Target, an XVIPCD domain-containing protein from Gammaproteobacteria: MEAPATPPSSATAQQEPEAPPAPLLPTQPEHPDHALYQQVRTGVATLDAKHGRTFDEASERMTASLLVLAKDNDLDRVDHVLLSNATAGKPAGHTLFVVQGEPSDPAHQRAAMPTELAAQTSVEESMQQFDAVSREAHQRVIANQLEQQLEDQRVQQDIQIRAASMG

Starting design, a 65-residue minibinder with three helices: LTPEIREGNRADRRLQRAFVRAFRAGRMTPAELWAEYSYLARRNLSDVDYDSFIGVIRPTLARAA

Computed backbone of the complex, before any changes:
């Protein structure tokens, strides 16, 4: 039995910086995007295995970078992580893709970023970017819902006004 | 992610959606869709070929016929 809210040594508190406890991370099962994180990680691990590589620190950086990419592009899930084909100007593997759906399906959703950038961006920086893109996506959802609700209210008011006029 | 990367992905998504809408509306043939899709796929994805593409759209073609 612990004194539950054991007060800090100083009662006033040093004004514990407004920094909350570490934010919930997508790596944690409680995070709403944990499944998306796991799918990206699995895709990266599969890609590593295909090339005879062990999942390492670069793979962790790529996982975090691709999670940001998937979120920024509104993917609900990641079914594949793929490398680009060679082109006239770029070698094979220059670009990484996250894909929702089958690559052969012309309606699949996808997003891409340079492979080198994904492997070099630190996990910490990617998690900061994830928070930012998640807030932007959330704001878009809220704005769209509010616009729909206002339209519905306008329609309901018109119906009530018309009904009252006839009564 | 840089603004260029975000812009590129948005442009690609917009273009892809336009092609799929045209195909579903009957305004594009499978050959026309493959030409536009293979251009995008060749630049962006490995492991896409014509036989796989046809296999994916075959149910749509059967229902449309």
């Amino acid at each position: 039995m612990e004194a539950p809210a054991t007060p800090p040594s100083s009662a006033t508190a040093q004004q514990e910086p407004e920094a909350p406890p570490a934010p919930l991370l997508p790596t944690q099962p409680e995070h709403p995007d944990h499944a998306l994180y796991q799918q990206v990680r699995t895709g990266v691990a599969t890609l590593d295995a295909k090339h005879g590589r062990t999942f390492d620190e670069a793979s962790e950086r790529m996982t975090a970078s691709l999670l940001v990419l998937a979120k920024d592009n509104d993917l609900d899930r990641v079914d594949h992580v793929l490398l680009s084909n060679a082109t006239a100007g770029k070698p094979a593997g220059h670009t990484l893709f996250v894909v929702q759906g089958e690559p052969s399906d012309p309606a699949h959703q996808r997003a891409a970023m340079p492979t080198e950038l994904a492997a070099q961006t630190s996990v910490e920086e990617s998690m900061q970017q994830f928070d930012a893109v998640s807030r932007e996506a959330h704001q878009r959802v809220i704005a769209n819902q509010l616009e729909q609700q206002l339209e519905d209210q306008r329609v309901q008011q018109d119906i009530q006004i018309r009904a009252a006029s006839m009564g | 992610l840089t603004p260029e990367i975000r812009e590129g992905n948005r442009a690609d998504r917009r273009l892809q959606r336009a092609f799929v809408r045209a195909f579903r509306a009957g305004r594009m043939t499978p050959a026309e869709l493959w030409a536009e899709y293979s251009y995008l796929a060749r630049r962006n994805l490995s492991d896409v070929d014509y036989d796989s593409f046809i296999g994916v759209i075959r149910p749509t073609l059967a229902r449309a016929a």

The binder's first helix lies along the target's helical residues Leu69, Asp72 and Asn73 and its strand around Ala112. The other two helices meet the target's Phe97 and its loop from Pro103 to His108.

All structures and binding changes here are computed, with none measured in the lab. Each design is compared with the reference, the best design so far. Replaced residues always belong to the binder, and the residues they touch belong to the target.

## Design 1: positions 12, 47, 48

Imagine tryptophan in place of Asp12, glutamate in place of Asp47 and threonine in place of Val48. Asp12 has no steady contact, Asp47 forms a salt bridge with the target's Lys50, and Val48 rests on Pro103. How would affinity compare?

Result: Predicted affinity is much higher, and this becomes the reference. The binder shifts. Trp12 packs on the target's Arg110, Glu47 hydrogen-bonds to Thr87 and the backbone of Ala88 and Gly89, and Thr48 touches Lys90 and bonds to Thr95. The binder's Asp49 gains a salt bridge with Arg110. Glutamate's extra reach may suit the target's loop, though the replacements share the credit.

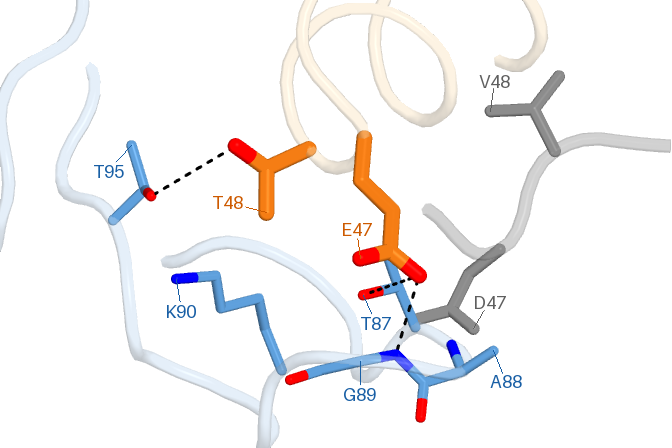
Glu47 and Thr48 near the target's Thr87 to Lys90 and Thr95, with the old binder overlaid on the new pose (old side chains gray, new orange, target blue). Here and below, any dashes link polar atoms that lie close in one sampled model; some don't hold up in repeat predictions, and the text doesn't count them.

## Design 2: positions 5, 6, 16

Ile5 packs on the target's Pro114, Arg6 forms salt bridges with Asp72 and Glu136, and Gln16 bonds to the backbone of Pro106 and His108. What follows from valine in place of Ile5, leucine in place of Arg6 and isoleucine in place of Gln16?

Result: Predicted binding weakens. Val5 packs on Met113 and Pro114, but Leu6 and Ile16 only graze the target. Removing a positive charge beside two acids is a plausible cause.

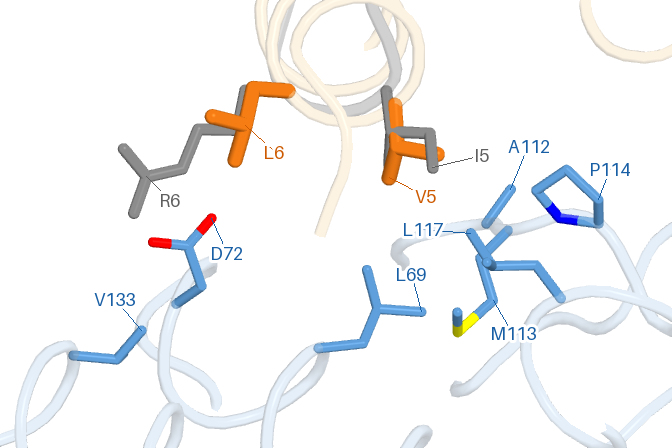
Val5 and Leu6 near the target's Asp72, Met113 and Pro114.

## Design 3: positions 6, 9, 60

Arg6 pairs with the target's two acids, Asn9 bonds to Arg110 and the Ala112 backbone, and Thr60 touches Pro106. With asparagine in place of Arg6, methionine in place of Asn9 and tyrosine in place of Thr60, how well does the design bind?

Result: Far less well, the prediction says. Tyr60 keeps Pro106, but Asn6 loses the salt bridges and Met9 packs without hydrogen bonding. The binder's Leu1 also sheds contacts, suggesting a loosened first helix.

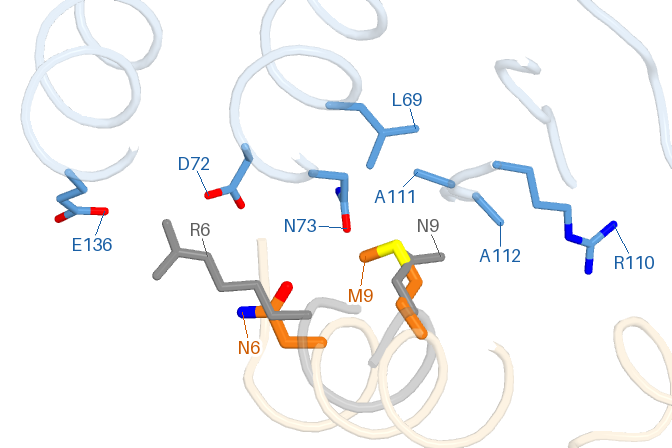
Asn6 and Met9 near the target's Asp72, Asn73, Arg110 and Ala112.

## Design 4: positions 1, 47, 63

Leu1 packs on the target's Val68, Leu69, Asp72 and Met113, Glu47 holds the Thr87 loop, and Arg63 bonds to the Ser104 backbone. Is a design with asparagine in place of Leu1, glycine in place of Glu47 and lysine in place of Arg63 an improvement?

Result: No, it is a large predicted step backward. The binder shifts, Asn1 makes only faint contact, and Gly47 and Lys63 make none that lasts. Asparagine probably suits the greasy patch poorly, and glycine has no side chain to offer the loop.

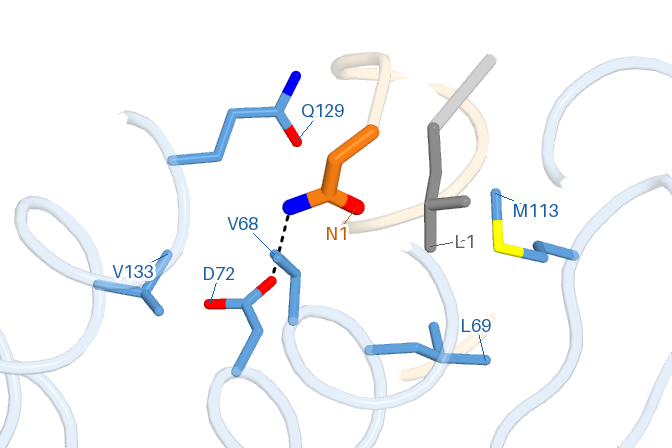
Asn1 near the target's Val68, Leu69, Asp72 and Met113.

## Design 5: positions 6, 20, 47

Imagine glutamate in place of Arg6, lysine in place of Val20 and leucine in place of Glu47. The old residues meet the target's Asp72 and Glu136, Pro106 and Ala107, and the Thr87 loop, respectively. How would affinity compare?

Result: Predicted affinity is much lower, and no reliable arrangement emerges from which to read contacts. Glu6 would presumably repel the acids, while Leu47's side chain cannot hydrogen-bond.

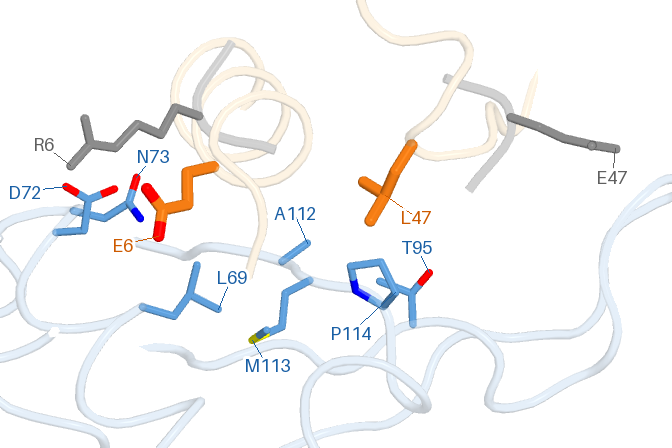
Glu6 and Leu47, overlaid on the reference pose, with the target's Asp72, Asn73 and Thr95.

## Design 6: position 52

Ser52 touches the target's Phe97 and bonds to Arg110. What does tyrosine in place of Ser52 do to binding?

Result: Predicted binding strengthens, and this becomes the reference. Tyr52 packs on Phe97, His108 and Arg110 and hydrogen-bonds to His108. Its ring probably fills space that serine leaves open among these flat side chains.

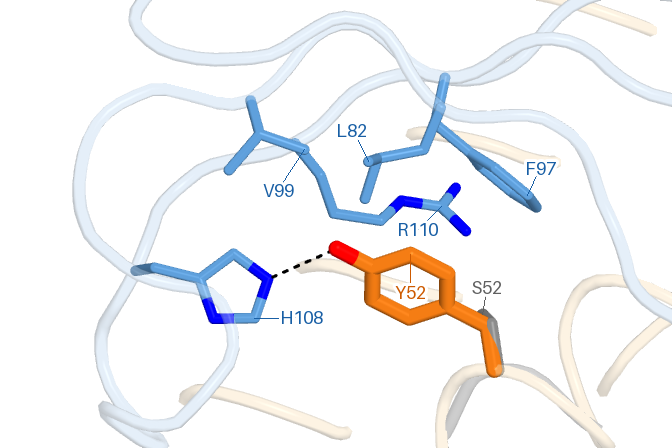
Tyr52 with the target's Phe97, His108 and Arg110.

## Design 7: positions 9, 20, 49

Asn9 bonds to the target's Arg110 and Ala112, Val20 packs on Pro106 and Ala107, and Asp49 pairs with Arg110. With histidine in place of Asn9, isoleucine in place of Val20 and tryptophan in place of Asp49, how well does the design bind?

Result: It is expected to bind far less well. The binder shifts, His9 bonds to Asn73 instead, Ile20 keeps only Ala107, and Trp49 finds no steady partner. Losing both polar links to Arg110 may be the cost.

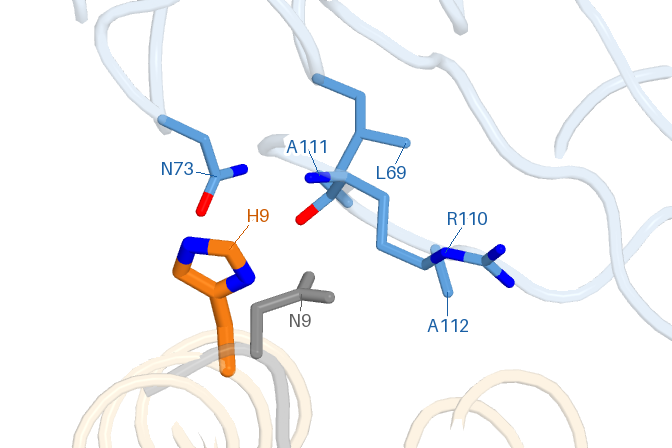
His9 near the target's Asn73, Arg110 and Ala112.

## Design 8: positions 1, 12, 48

Leu1 sits on the target's greasy patch, Trp12 on Arg110, and Thr48 on Ser84, Lys90 and Thr95. Is a design with glutamine in place of Leu1, tyrosine in place of Trp12 and aspartate in place of Thr48 an improvement?

Result: No, the prediction is far worse. Asp48 gains a salt bridge with Lys90 and bonds to His94 and Thr95, but the binder shifts, Gln1 disengages and Tyr12 only brushes Arg110. The new polar contacts apparently cannot offset the lost packing.

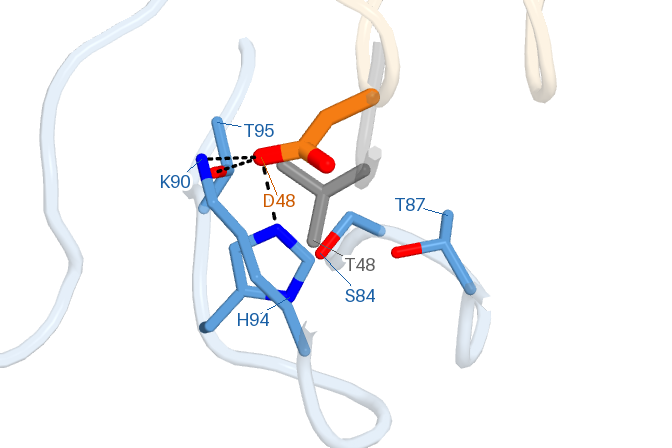
Asp48 with the target's Lys90, His94 and Thr95.

## Design 9: positions 1, 16, 47

Imagine aspartate in place of Leu1, tryptophan in place of Gln16 and leucine in place of Glu47. The old residues meet the target's Leu69 patch, Pro106 loop and Thr87 loop, respectively. How would affinity compare?

Result: Computed affinity is much lower, and the binder's placement is uncertain. A charge on the greasy patch and a hydrocarbon at the polar Thr87 loop are both likely mismatches.

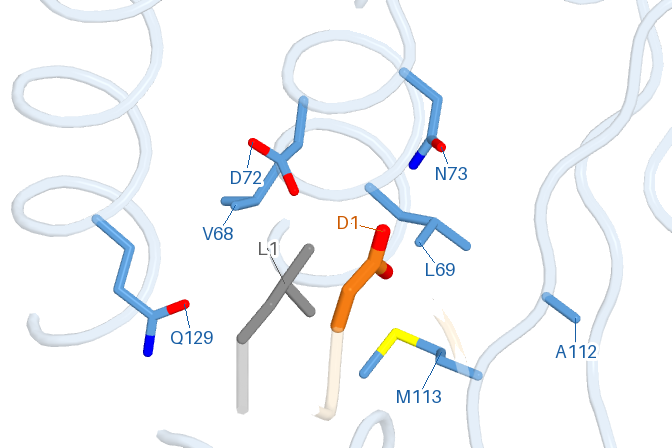
Asp1, overlaid on the reference pose, near the target's Val68, Leu69 and Met113.

## Design 10: position 47

Glu47 packs on and bonds to the target's Thr87 and Gly89. What consequence does histidine in place of Glu47 have?

Result: Predicted binding becomes much weaker. His47 merely grazes Lys90, the binder shifts, and its Thr48 loses Ser84, Lys90 and Thr95. This lone replacement suggests that glutamate's carboxylate anchors the surrounding region.

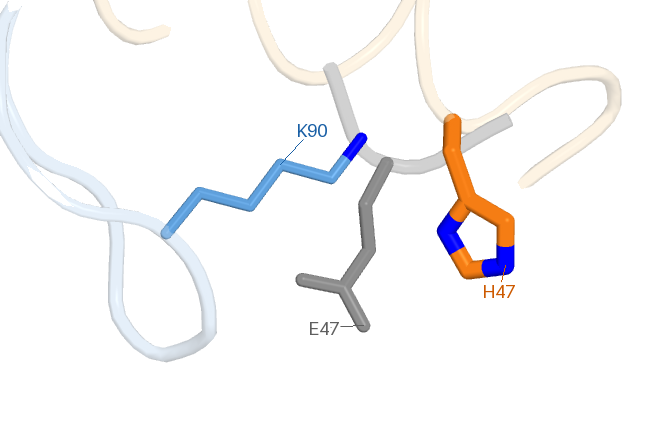
His47 and the target's Lys90, with the old binder overlaid on the new pose.

## Design 11: position 24

Arg24 only brushes the target's Ala107. With tyrosine in place of Arg24, how well does the design bind?

Result: About as well as before, by prediction, so the reference stays. Tyr24 just reaches Pro106, and the position seems too peripheral to matter much.

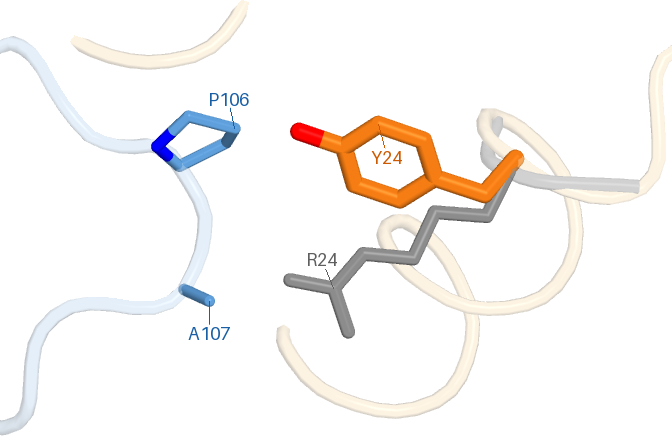
Tyr24 near the target's Pro106 and Ala107.

## Design 12: position 63

Arg63 hydrogen-bonds to the backbone of the target's Ser104. Is alanine in place of Arg63 an improvement?

Result: No, it is predicted to be on par. Ala63 has no steady contact, so the bond appears dispensable, perhaps because water competes well at the interface's edge.

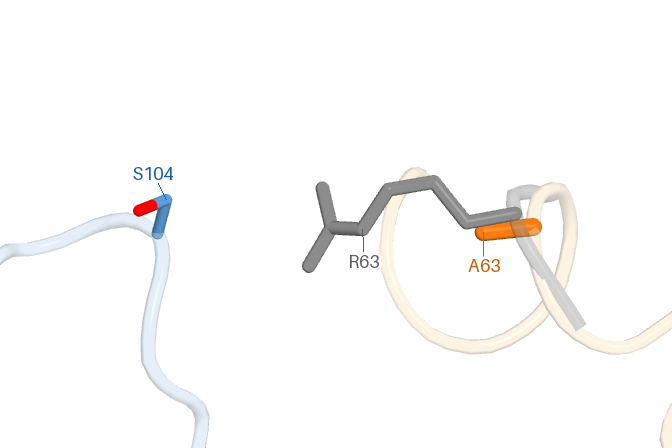
Ala63 and the target's Ser104.

## Design 13: position 6

Imagine lysine in place of Arg6, which forms salt bridges with the target's Asp72 and Glu136. How would affinity compare?

Result: Predicted affinity is comparable. Lys6 touches both acids only lightly, suggesting that a nearby positive charge matters more than the exact salt bridges.

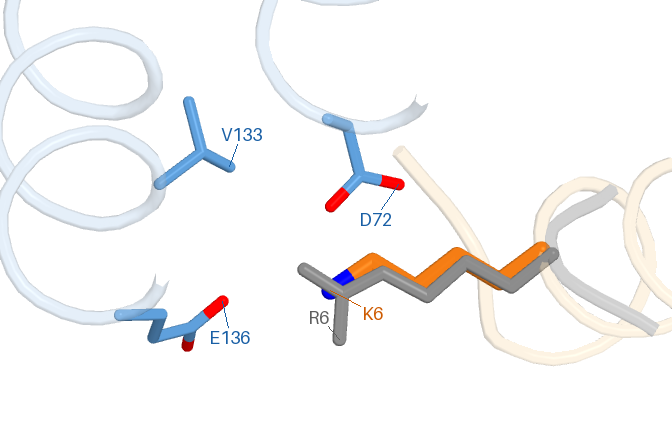
Lys6 near the target's Asp72 and Glu136.

## Design 14: position 16

Gln16 packs on the target's Ala107 and bonds to the backbone of Pro106 and His108. What does arginine in place of Gln16 do to binding?

Result: Modelled binding is roughly unchanged. Arg16 keeps the packing but loses the bonds. Either they contribute little or new contacts compensate, such as the binder's Phe19 on Pro106.

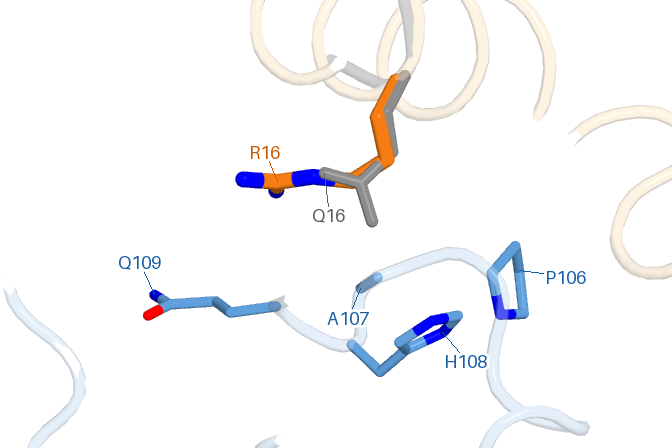
Arg16 beside the target's Pro106, Ala107 and His108.

## Design 15: positions 1, 16, 47

Leu1 covers the target's greasy patch, Gln16 meets the Pro106 loop, and Glu47 holds the Thr87 loop. With alanine in place of Leu1, glutamate in place of Gln16 and tyrosine in place of Glu47, how well does the design bind?

Result: Far less well, according to the prediction, which finds no dependable placement. Losing Glu47 could be enough, and alanine may also be too small for the patch.

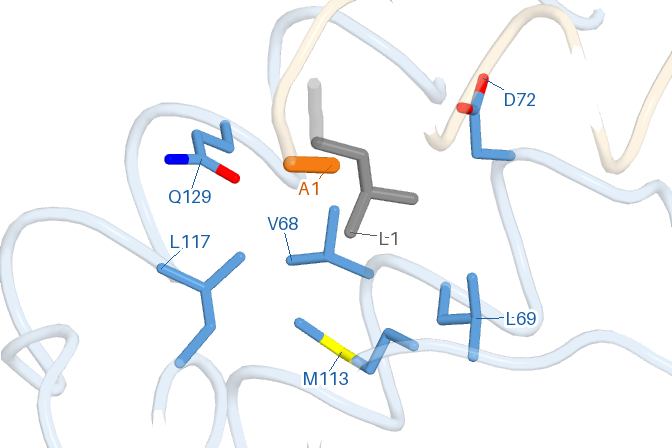
Ala1 near the target's Val68, Leu69 and Met113.

## Design 16: positions 47, 48, 52

Glu47 bonds to the target's Thr87 and Gly89, Thr48 to Thr95, and Tyr52 to His108. Is a design with arginine in place of Glu47, asparagine in place of Thr48 and phenylalanine in place of Tyr52 an improvement?

Result: No, predicted binding falls sharply. The binder shifts, Arg47 lies against the like-charged Lys90, and Asn48 moves to Ala112. Phe52 keeps the ring packing without the hydrogen bond. The charge reversal is the likeliest cause, though it is not isolated.

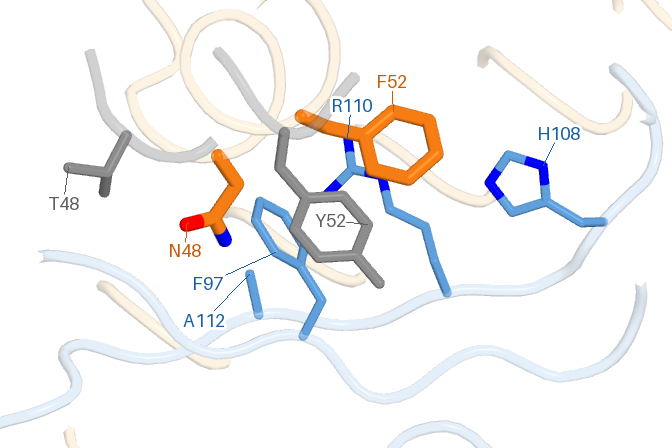
Asn48 and Phe52 with the target's Phe97, His108, Arg110 and Ala112, the old binder overlaid on the new pose.

## Design 17: positions 1, 47, 49

Imagine phenylalanine in place of Leu1, arginine in place of Glu47 and glutamate in place of Asp49. The old residues meet the target's Leu69 patch, Thr87 loop and Arg110, respectively. How would affinity compare?

Result: Predicted affinity is much lower. Phe1 keeps most of leucine's contacts, but Arg47 has no steady partner and Glu49 hardly reaches Arg110. The lost polar contacts are the more probable explanation.

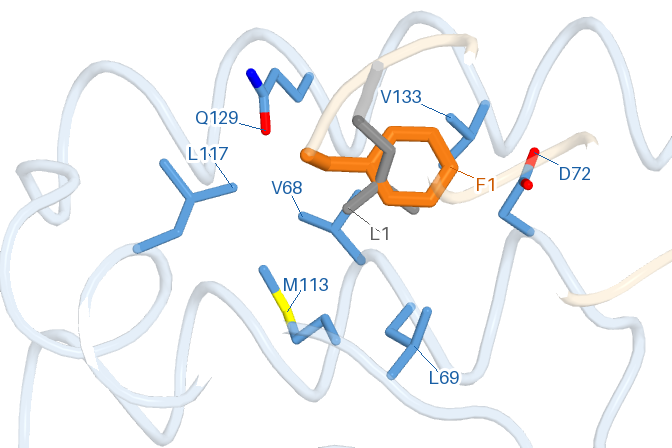
Phe1 with the target's Val68, Leu69 and Asp72.

## What the target wants

Design 6 is the best overall, predicted to bind far better than the start. It carries Trp12, Glu47, Thr48 and Tyr52.

Final sequence: LTPEIREGNRAWRRLQRAFVRAFRAGRMTPAELWAEYSYLARRNLSETDYDYFIGVIRPTLARAA

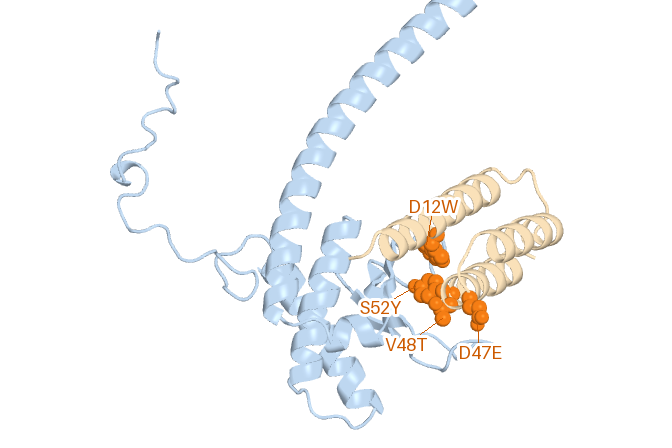
The final complex, target pale blue and binder pale orange, with side chains that differ from the start as orange spheres.

The clearest evidence comes from single replacements. The predictions favor glutamate at binder position 47, bonding to the target's Thr87 loop, and tyrosine at 52, among Phe97, His108 and Arg110. At 6, arginine or lysine serves beside Asp72 and Glu136. Positions 16, 24 and 63 each tolerate the one replacement tested alone.

Less certainly, since these residues change only in groups, the predictions favor leucine at 1 on the Val68, Leu69 and Met113 patch, and threonine at 48 beside Thr95. They also favor surrounding the target's Arg110 with the binder's Asn9, Trp12 and Asp49.

Above all, they argue against giving up Glu47, since every design that does so fares far worse. They also discourage small or polar residues at 1, neutral or acidic ones at 6, and bulkier ones at 9 and 49.